The target is a bacterial glutathione S-transferase.

Target sequence: MKLLNTNLSPFASRVRLAIHAKSLPVEIAPAGMWLPNGQKSPDYLALNPIGKVPTLILDDGSALPESDTIVEYLADAFPQAGLRPARPQDAARGRLLARIFEQYVMAPGWSGLIGQLFAPSRDEAVVDATLAKIHEGLRHLSHFMTDEPFAVGDTITTADCALIPFLTFQNRLARFHGKNDPSAEHPRIAAYLDRVGRDPVVQTLLGEMRDGLVGSRLAMLLQPDERA

Starting binder: GDRRYDDGFSPTVQALLAAFAPFYDEFLVPNEEEFVAKLQSFAPRMRERARRSGDDGDEDEIAELNRAIPRLSPSEVEDLREAFLDLDAIQ

Folding the sequences together gives this model.
């Protein structure tokens, strides 16, 4: 079983967190989505015609795209690893947190922050309106979160995989626009990120994401001390 | 523009990214020649949109960019192409 990955992608980072947290027997390989000449790889498109990262290559050679679907597949394929909470109500709350984040935080906010990255004169009104929508979604997320060590319970689950890569990347996007980290304005979410940020596996994941930025044309998203 | 960050891009590359990054997926093409041709063919479409909106300042800026495209260095083309690939990876 092999993950076609790039460290830069917060989508691929959802799957890497699952693999690292449970020591899953999944090889992590460069996606090879682009040939050295900048052409999208025909071999990649033959496996995944959507042409996005990540893609999981299953043991029968078939390809499974979509980061959240891949994480749920790994939870089903390795049921003893504990990626999914055992109690139905805990599993449902984990899915609820991921769904709230996707629909009420990412959907209204992600493209708006990215779309201003290269603007020659940043439109403060657009950035502020985008952040207002993000904060509305974060209020919803915060309501359904708890003060547990992880998103659901005492260990990394599918919920943490959905949240951690994007919450931290979103904070980088806001800082680039001269704004505070959106998570910092919500005490429960801020405390969550502080707790999980002390976990060695989460630290490894966040380091991989930073290394992806260092090697990219999006290096402006790094903090000044990270650009060495 | 807003110079709150040092992105390492030339002023021409910064201006082209500002204009074309929202359409990055249309520029994921096999080679440098097709990429430059795609930029050149896209600029008239951007000028027409600016004219319809009544924003004459945007039309003048896009016309200036269109004149700059044939003069791009190989390193400037590489910076643009790599930035579009990286945008693809985070969307």
């Amino acid at each position: 079983m092999k993950l076609l990955n790039t460290n830069l992608s917060p989508f691929a980072s959802r799957v890497r967190l699952a693999i690292h947290a449970k020591s899953l027997p999944v090889e992590i390989a460069p996606a090879g989505m682009w040939l050295p000449n900048g052409q999208k790889s025909p071999d990649y498109l033959a496996l995944n015609p959507i042409g996005k990262v990540p893609t999981l290559i299953l043991d029968d050679g078939s390809a499974l795209p979509e980061s959240d679907t891949i994480v749920e597949y790994l939870a089903d394929a390795f049921p003893q690893a504990g990626l999914r909470p055992a109690r139905p109500q805990d599993a449902a709350r984990g899915r609820l947190l991921a769904r709230i984040f996707e629909q009420y935080v990412m959907a209204p906010g992600w493209s708006g922050l990215i779309g201003q990255l290269f603007a020659p004169s940043r439109d403060e009104a657009v950035v502020d309106a985008t952040l207002a929508k993000i904060h509305e979604g974060l209020r919803h997320l915060s309501h359904f979160m708890t003060d547990e060590p992880f998103a659901v319970g005492d260990t990394i689950t599918t919920a943490d995989c959905a949240l951690i890569p994007f919450l931290t990347f979103q904070n980088r996007l806001a800082r680039f626009h001269g704004k505070n980290d959106p998570s910092a304005e919500h005490p429960r979410i801020a405390a969550y990120l502080d707790r999980v940020g002390r976990d060695p596996v989460v630290q490894t994941l966040l380091g991989e994401m930073r290394d992806g930025l260092v090697g990219s044309r999006l290096a402006m998203l790094l903090q000044p001390d990270e650009r060495a | 523009g807003d110079r709150r960050y040092d992105d390492g891009f030339s002023p021409t590359v910064q201006a082209l990214l500002a204009a074309f990054a929202p359409f990055y997926d249309e520029f994921l093409v096999p080679n440098e020649e097709e990429f430059v041709a795609k930029l050149q063919s896209f600029a008239p479409r951007m000028r027409e949109r600016a004219r319809r909106s009544g924003d004459d300042g945007d039309e003048d800026e896009i016309a200036e960019l269109n004149r700059a495209i044939p003069r791009l260095s190989p390193s400037e083309v590489e910076d643009l192409r790599e930035a579009f690939l990286d945008l693809d990876a985070i969307q």

All structures and binding effects described here are computed, and none has been measured.

## Trial 1

Changing binder L to W at position 17, A to E at 18 and A to Q at 89 shifts predicted binding very unfavorably against the reference, the best design so far and here the starting binder. In helix 1, W17 still meets target F118, but E18 only grazes F118 and P120, where alanine rested against A119 and P120. In helix 4, Q89 keeps its backbone hydrogen bond to target S9 and adds contacts with T6 and L8. The whole binder shifts, suggesting that the larger side chains fit poorly together.

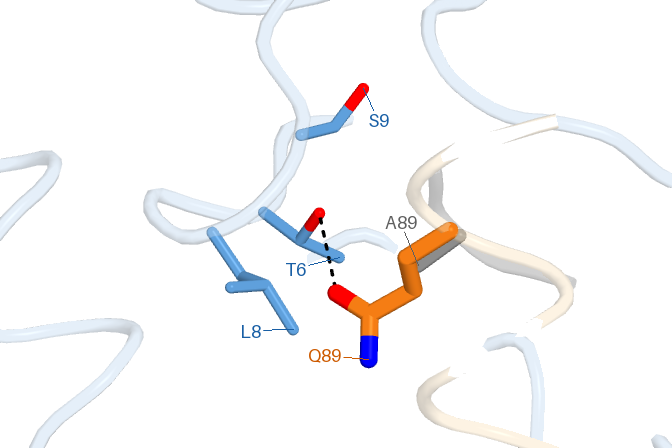
A to Q at 89 near target T6, L8 and S9, with the old side chain gray, the new orange and target residues blue. The close-ups each come from a single predicted structure, whose polar contacts are dashed; only those that persist from model to model count as bonds in the text.

## Trial 2

For D to R at 79, D to N at 88 and A to G at 89, the predicted binding outlook is strongly negative. No reliable pose emerges. Binder D79 paired with target R217, and D88 with K40 and K52. Reversing one charge and removing the other plausibly undoes that pairing, while glycine may loosen helix 4.

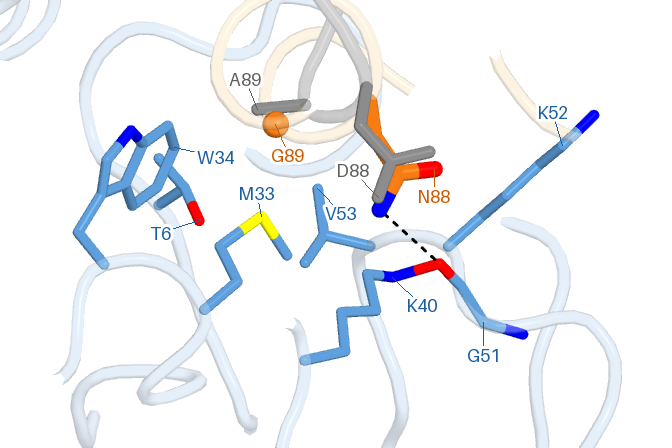
D to N at 88 and A to G at 89, near target W34, K40 and K52.

## Trial 3

With A to D at 83, predicted binding is weaker than for the reference. Alanine lay against target R217. Aspartate keeps that contact and adds a salt bridge, but binder E78 loses its own bridge to R217. This already acidic stretch of helix 4 may have no use for another carboxylate.

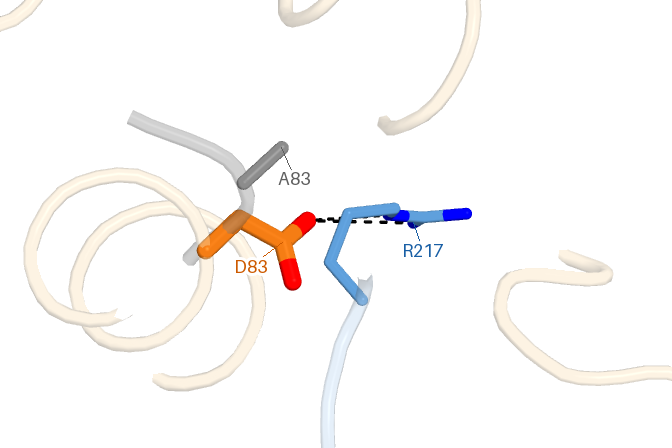
A to D at 83 beside target R217.

## Trial 4

Changing A to F at 18, L to Q at 87 and Q to F at 91 shifts modelled binding sharply for the worse. The binder cannot be placed with confidence. The original residues touched target A119 and P120, F118, and I114, respectively. Crowding by the new rings or lost hydrophobic cover on F118 could be responsible.

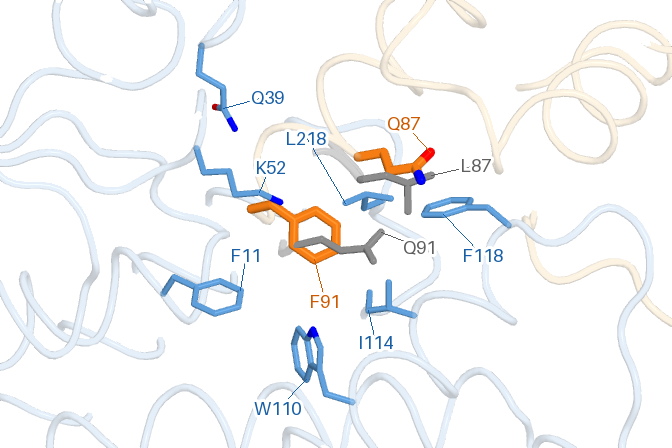
Q to F at 91 and L to Q at 87, near target W110, I114 and F118.

## Trial 5

For R to K at 81, the predicted outlook is neutral. Arginine hydrogen-bonded to the backbone of target N37, whereas lysine only brushes N37 and G38. Binder L28 also leaves target W34, and E78 loses its bridge to R217, so none of these interactions seems essential.

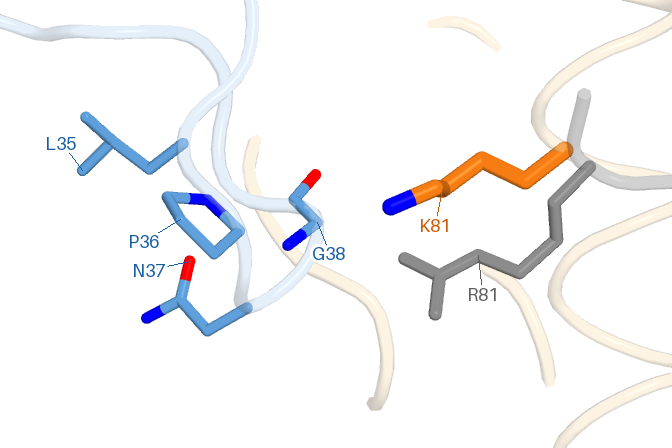
R to K at 81 beside target N37 and G38.

## Trial 6

With E to F at 82, computed binding is about the same as for the reference. The ring lies against target R217 as glutamate did, while binder D88 loses its backbone hydrogen bond to K52. Position 82 apparently does not need a negative charge.

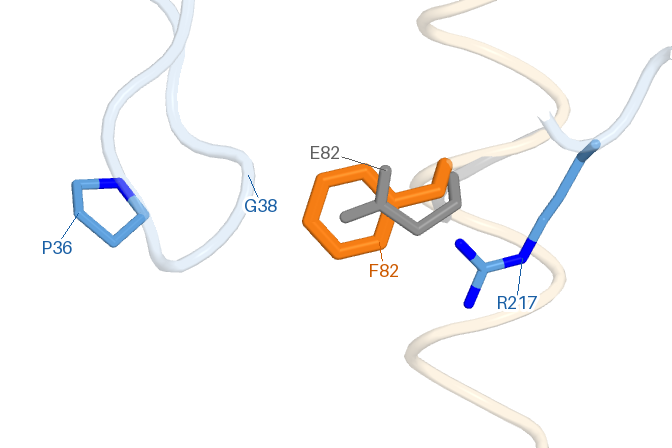
E to F at 82 near target P36, G38 and R217.

## Trial 7

Changing Y to E at 24, L to Y at 28 and E to H at 82 shifts predicted binding unfavorably. In the binder's loop, Y24 hydrogen-bonded to target K52 and L28 touched W34, but neither replacement holds a lasting contact. H82 stays on R217. Binder A18 and A21 also lose target P120 and F118, so the loop edits may disturb helix 1.

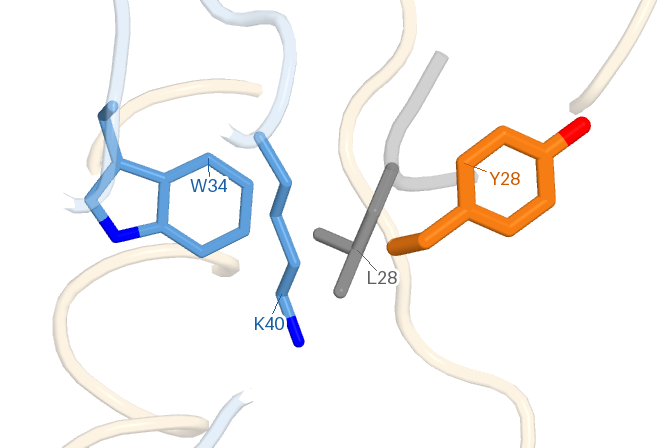
L to Y at 28 near target W34 and K40.

## Trial 8

For R to Y at 4, the modelled outlook is neutral. In the binder's N-terminal loop, arginine only skimmed target F176, and tyrosine finds no stable partner. A ring presumably offers little unless it settles against the target.

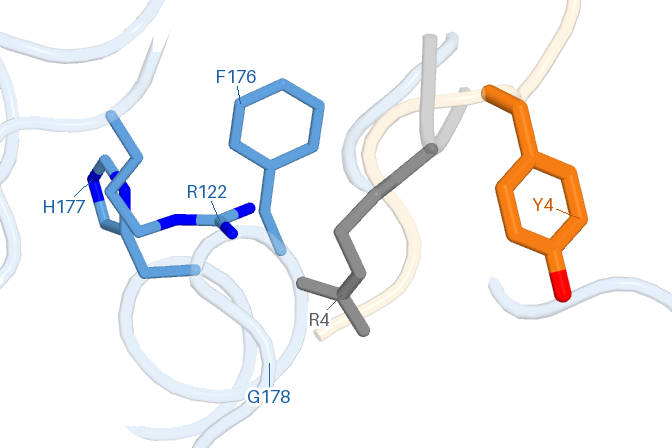
R to Y at 4 near target R122, F176 and H177.

## Trial 9

With D to R at 2, Y to L at 5 and G to F at 8, predicted binding is stronger than for the reference. Binder L5 nestles against target F176 and M220, where tyrosine merely grazed M220. F8 reaches A219, M220 and R227, where glycine had no regular contact, and R2 comes just within reach of P120. The N-terminal loop now covers a largely nonpolar patch, a plausible source of the gain, though no single edit can be credited. All three carry forward into the new reference.

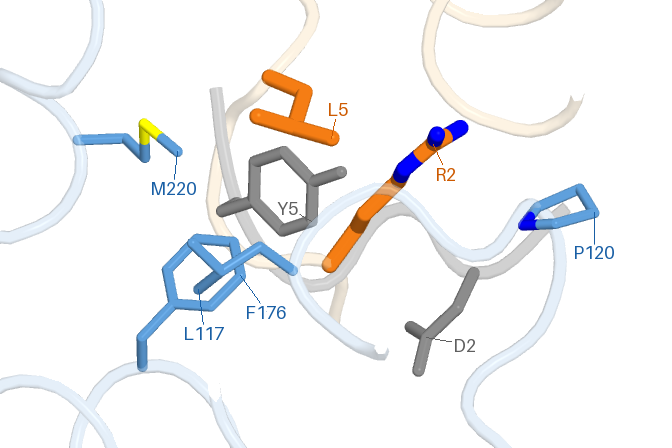
Y to L at 5 and D to R at 2 near target P120, F176 and M220, with the old binder laid onto the new pose.

## Trial 10

Changing L to E at 17, E to M at 82 and D to N at 86 shifts predicted binding very unfavorably, leaving no dependable pose. Binder L17 covered target F118, a poor partner for a carboxylate. D86 sat among L8, S216 and L218 and hydrogen-bonded to the backbone of R217, a role asparagine may fill less well. The effect of M82, replacing another R217 contact, cannot be separated out.

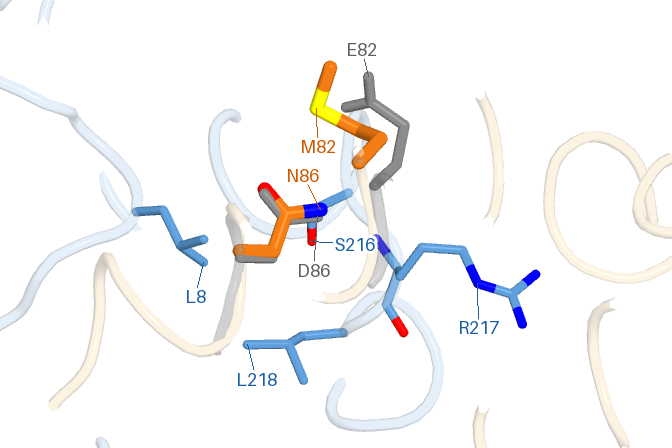
D to N at 86 and E to M at 82, near target L8, S216, R217 and L218.

## Trial 11

For R to K at 3, L to I at 17 and E to P at 82, the computed outlook is strongly negative. Position 3 remains free of the target, I17 still touches F118, and P82 still touches R217. Binder E78 trades its salt bridge with R217 for a backbone hydrogen bond. These modest changes do not explain so large a drop, though proline may strain helix 4.

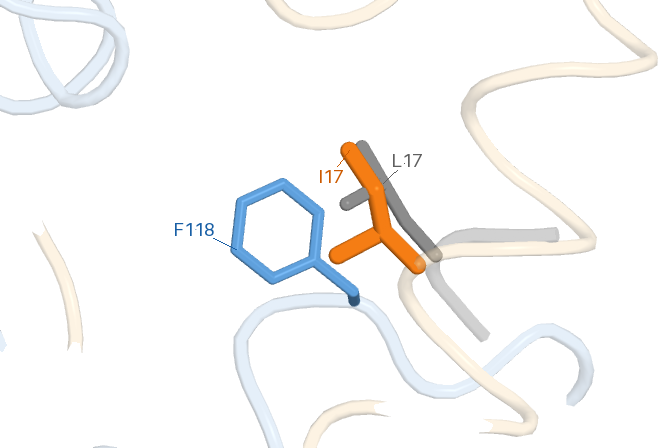
L to I at 17 beside target F118.

## Trial 12

With R to V at 3, A to E at 83 and D to I at 86, predicted binding is far weaker than for the reference. The pose becomes uncertain. Binder R3 had no steady partner, so the helix edits are likelier causes. Isoleucine's side chain cannot hydrogen-bond to the backbone of target R217, and glutamate again puts an acid where A83 met that arginine.

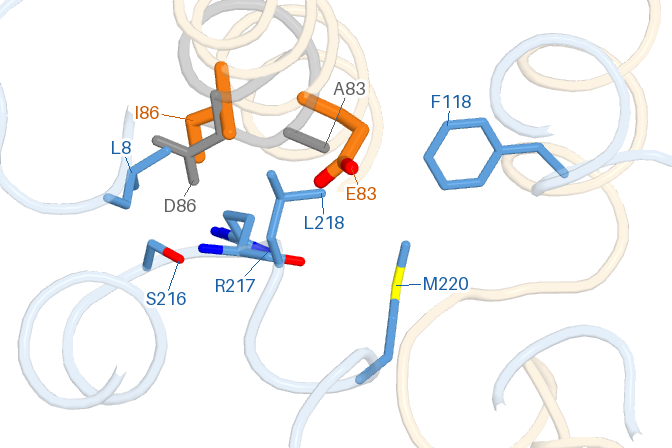
D to I at 86 and A to E at 83, near target L8, S216, R217 and L218.

## Trial 13

Changing L to D at 17, R to W at 81 and L to V at 85 shifts modelled binding heavily for the worse. No trustworthy complex is obtained. An acid again replaces the leucine facing target F118. Tryptophan adds bulk where arginine bonded to N37 in the starting complex, and valine shortens the side chain that reached W34 there. Any of these could contribute.

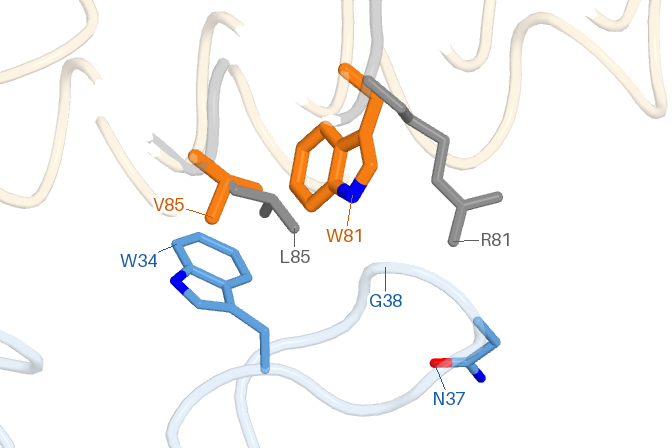
R to W at 81 and L to V at 85, near target W34, N37 and G38.

## Trial 14

For R to P at 3, the predicted outlook is neutral. Proline touches target F176 and R227, where arginine had no persistent contact, and binder R2 also reaches F176. These peripheral additions seem to be worth little, and the edit is not kept.

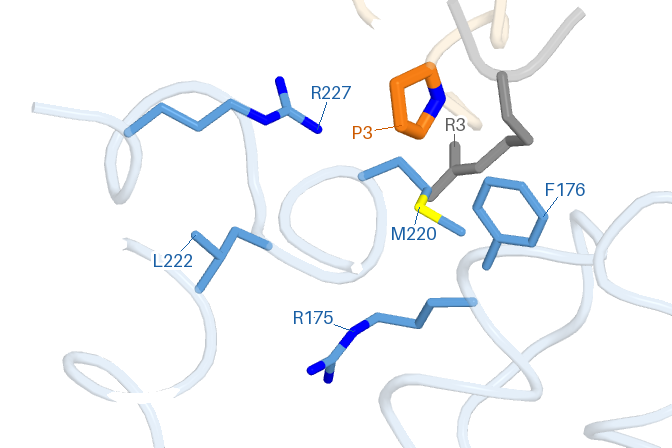
R to P at 3 near target F176 and R227.

## Trial 15

With E to Y at 82, predicted binding is stronger than for the reference. Tyrosine keeps glutamate's contact with target R217 and also reaches W34. Binder A89 gains target L8, while Y24 and P30 let go of K52 and Q39. Phenylalanine, tried on the starting binder, met only R217, so spanning both residues may matter more than having a ring. The edit joins the reference.

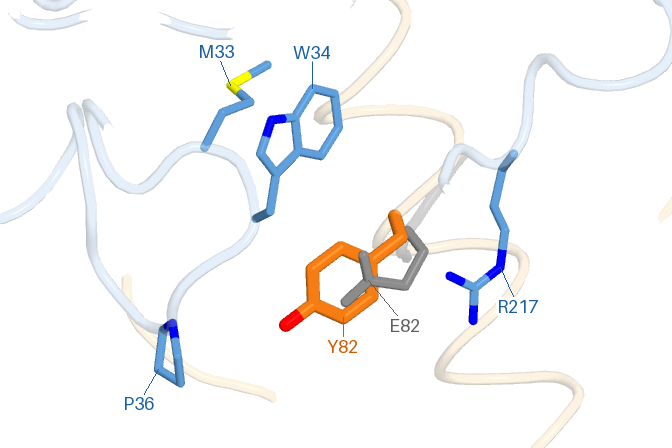
E to Y at 82 near target W34 and R217.

## Trial 16

Changing R to P at 3, now alongside Y82, leaves predicted binding where it was. Proline replaces an unengaged arginine but only skims target F176, M220 and R227. Binder R2 approaches the like-charged target R122, and A89 loses L8. The edit is again set aside.

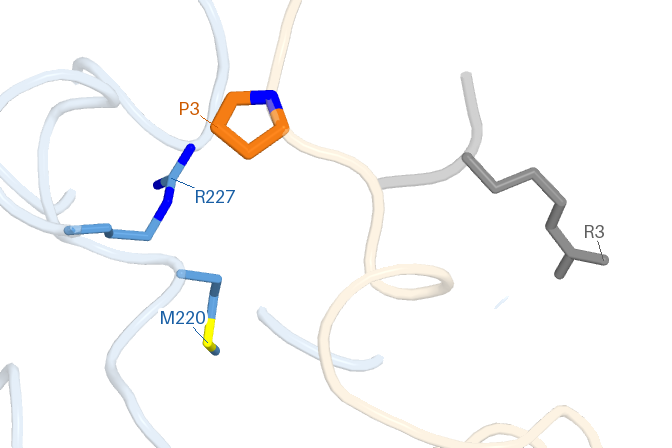
R to P at 3 near target M220 and R227, with the old binder laid onto the new pose.

## Trial 17

For A to I at 83, the computed outlook is negative. Isoleucine keeps alanine's contact with target R217 and adds F118, but binder F9 loses F118 and A89 loses L8. Contacts with target K52, Q39 and N37 return without making up the difference. Together with the aspartate and glutamate trials, this suggests that position 83 has little spare room.

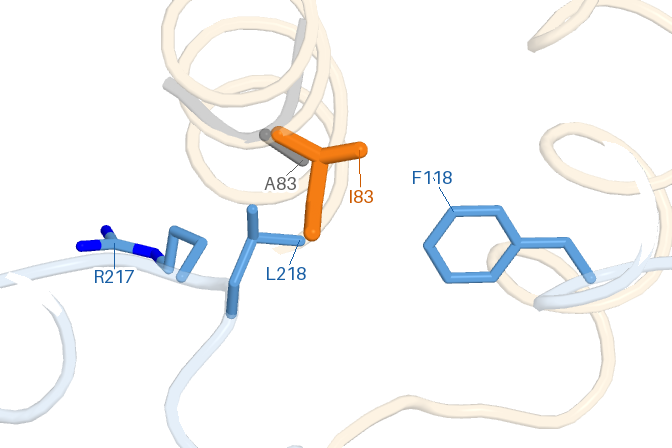
A to I at 83 near target F118, R217 and L218.

## The resulting design

The best design comes from trial 15 and carries D to R at 2, Y to L at 5, G to F at 8 and E to Y at 82. Its modelled interface is confident, and its predicted binding is far better than the starting binder's.

Final binder: GRRRLDDFFSPTVQALLAAFAPFYDEFLVPNEEEFVAKLQSFAPRMRERARRSGDDGDEDEIAELNRAIPRLSPSEVEDLRYAFLDLDAIQ

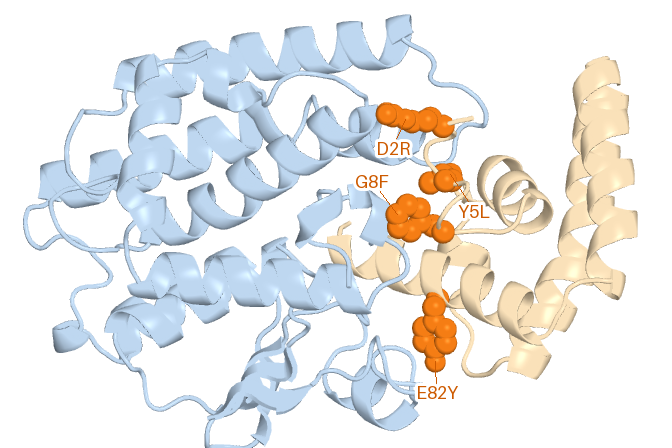
The final complex, with the target pale blue, the binder pale orange and side chains that differ from the start as orange spheres.

## What the target wants

The predictions favor an interface centered on binder helix 4. E78 and D79 pair with target R217, D86 bonds to its backbone, and D88 pairs with K40 and K52. Tyrosine at 82 spans target W34 and R217, while 83 does best as alanine. Binder A89 and I90, the latter never varied, make backbone hydrogen bonds to target S9 and W110, and I90 sits among L8, P10, I114, F169 and L218.

Around this core, the models favor nonpolar side chains: binder F9, L17, A21 and L87 on target F118, A18 on P120, and L5 and F8 around M220. Positions 3 and 4 tolerate the substitutions tried, and 81 accepts lysine.

The predictions argue against larger residues at 83, whether acidic or hydrophobic. With less certainty, since these edits came in groups, they also discourage replacing L17 or the aspartates at 79, 86 and 88, enlarging A18, and putting proline in helix 4.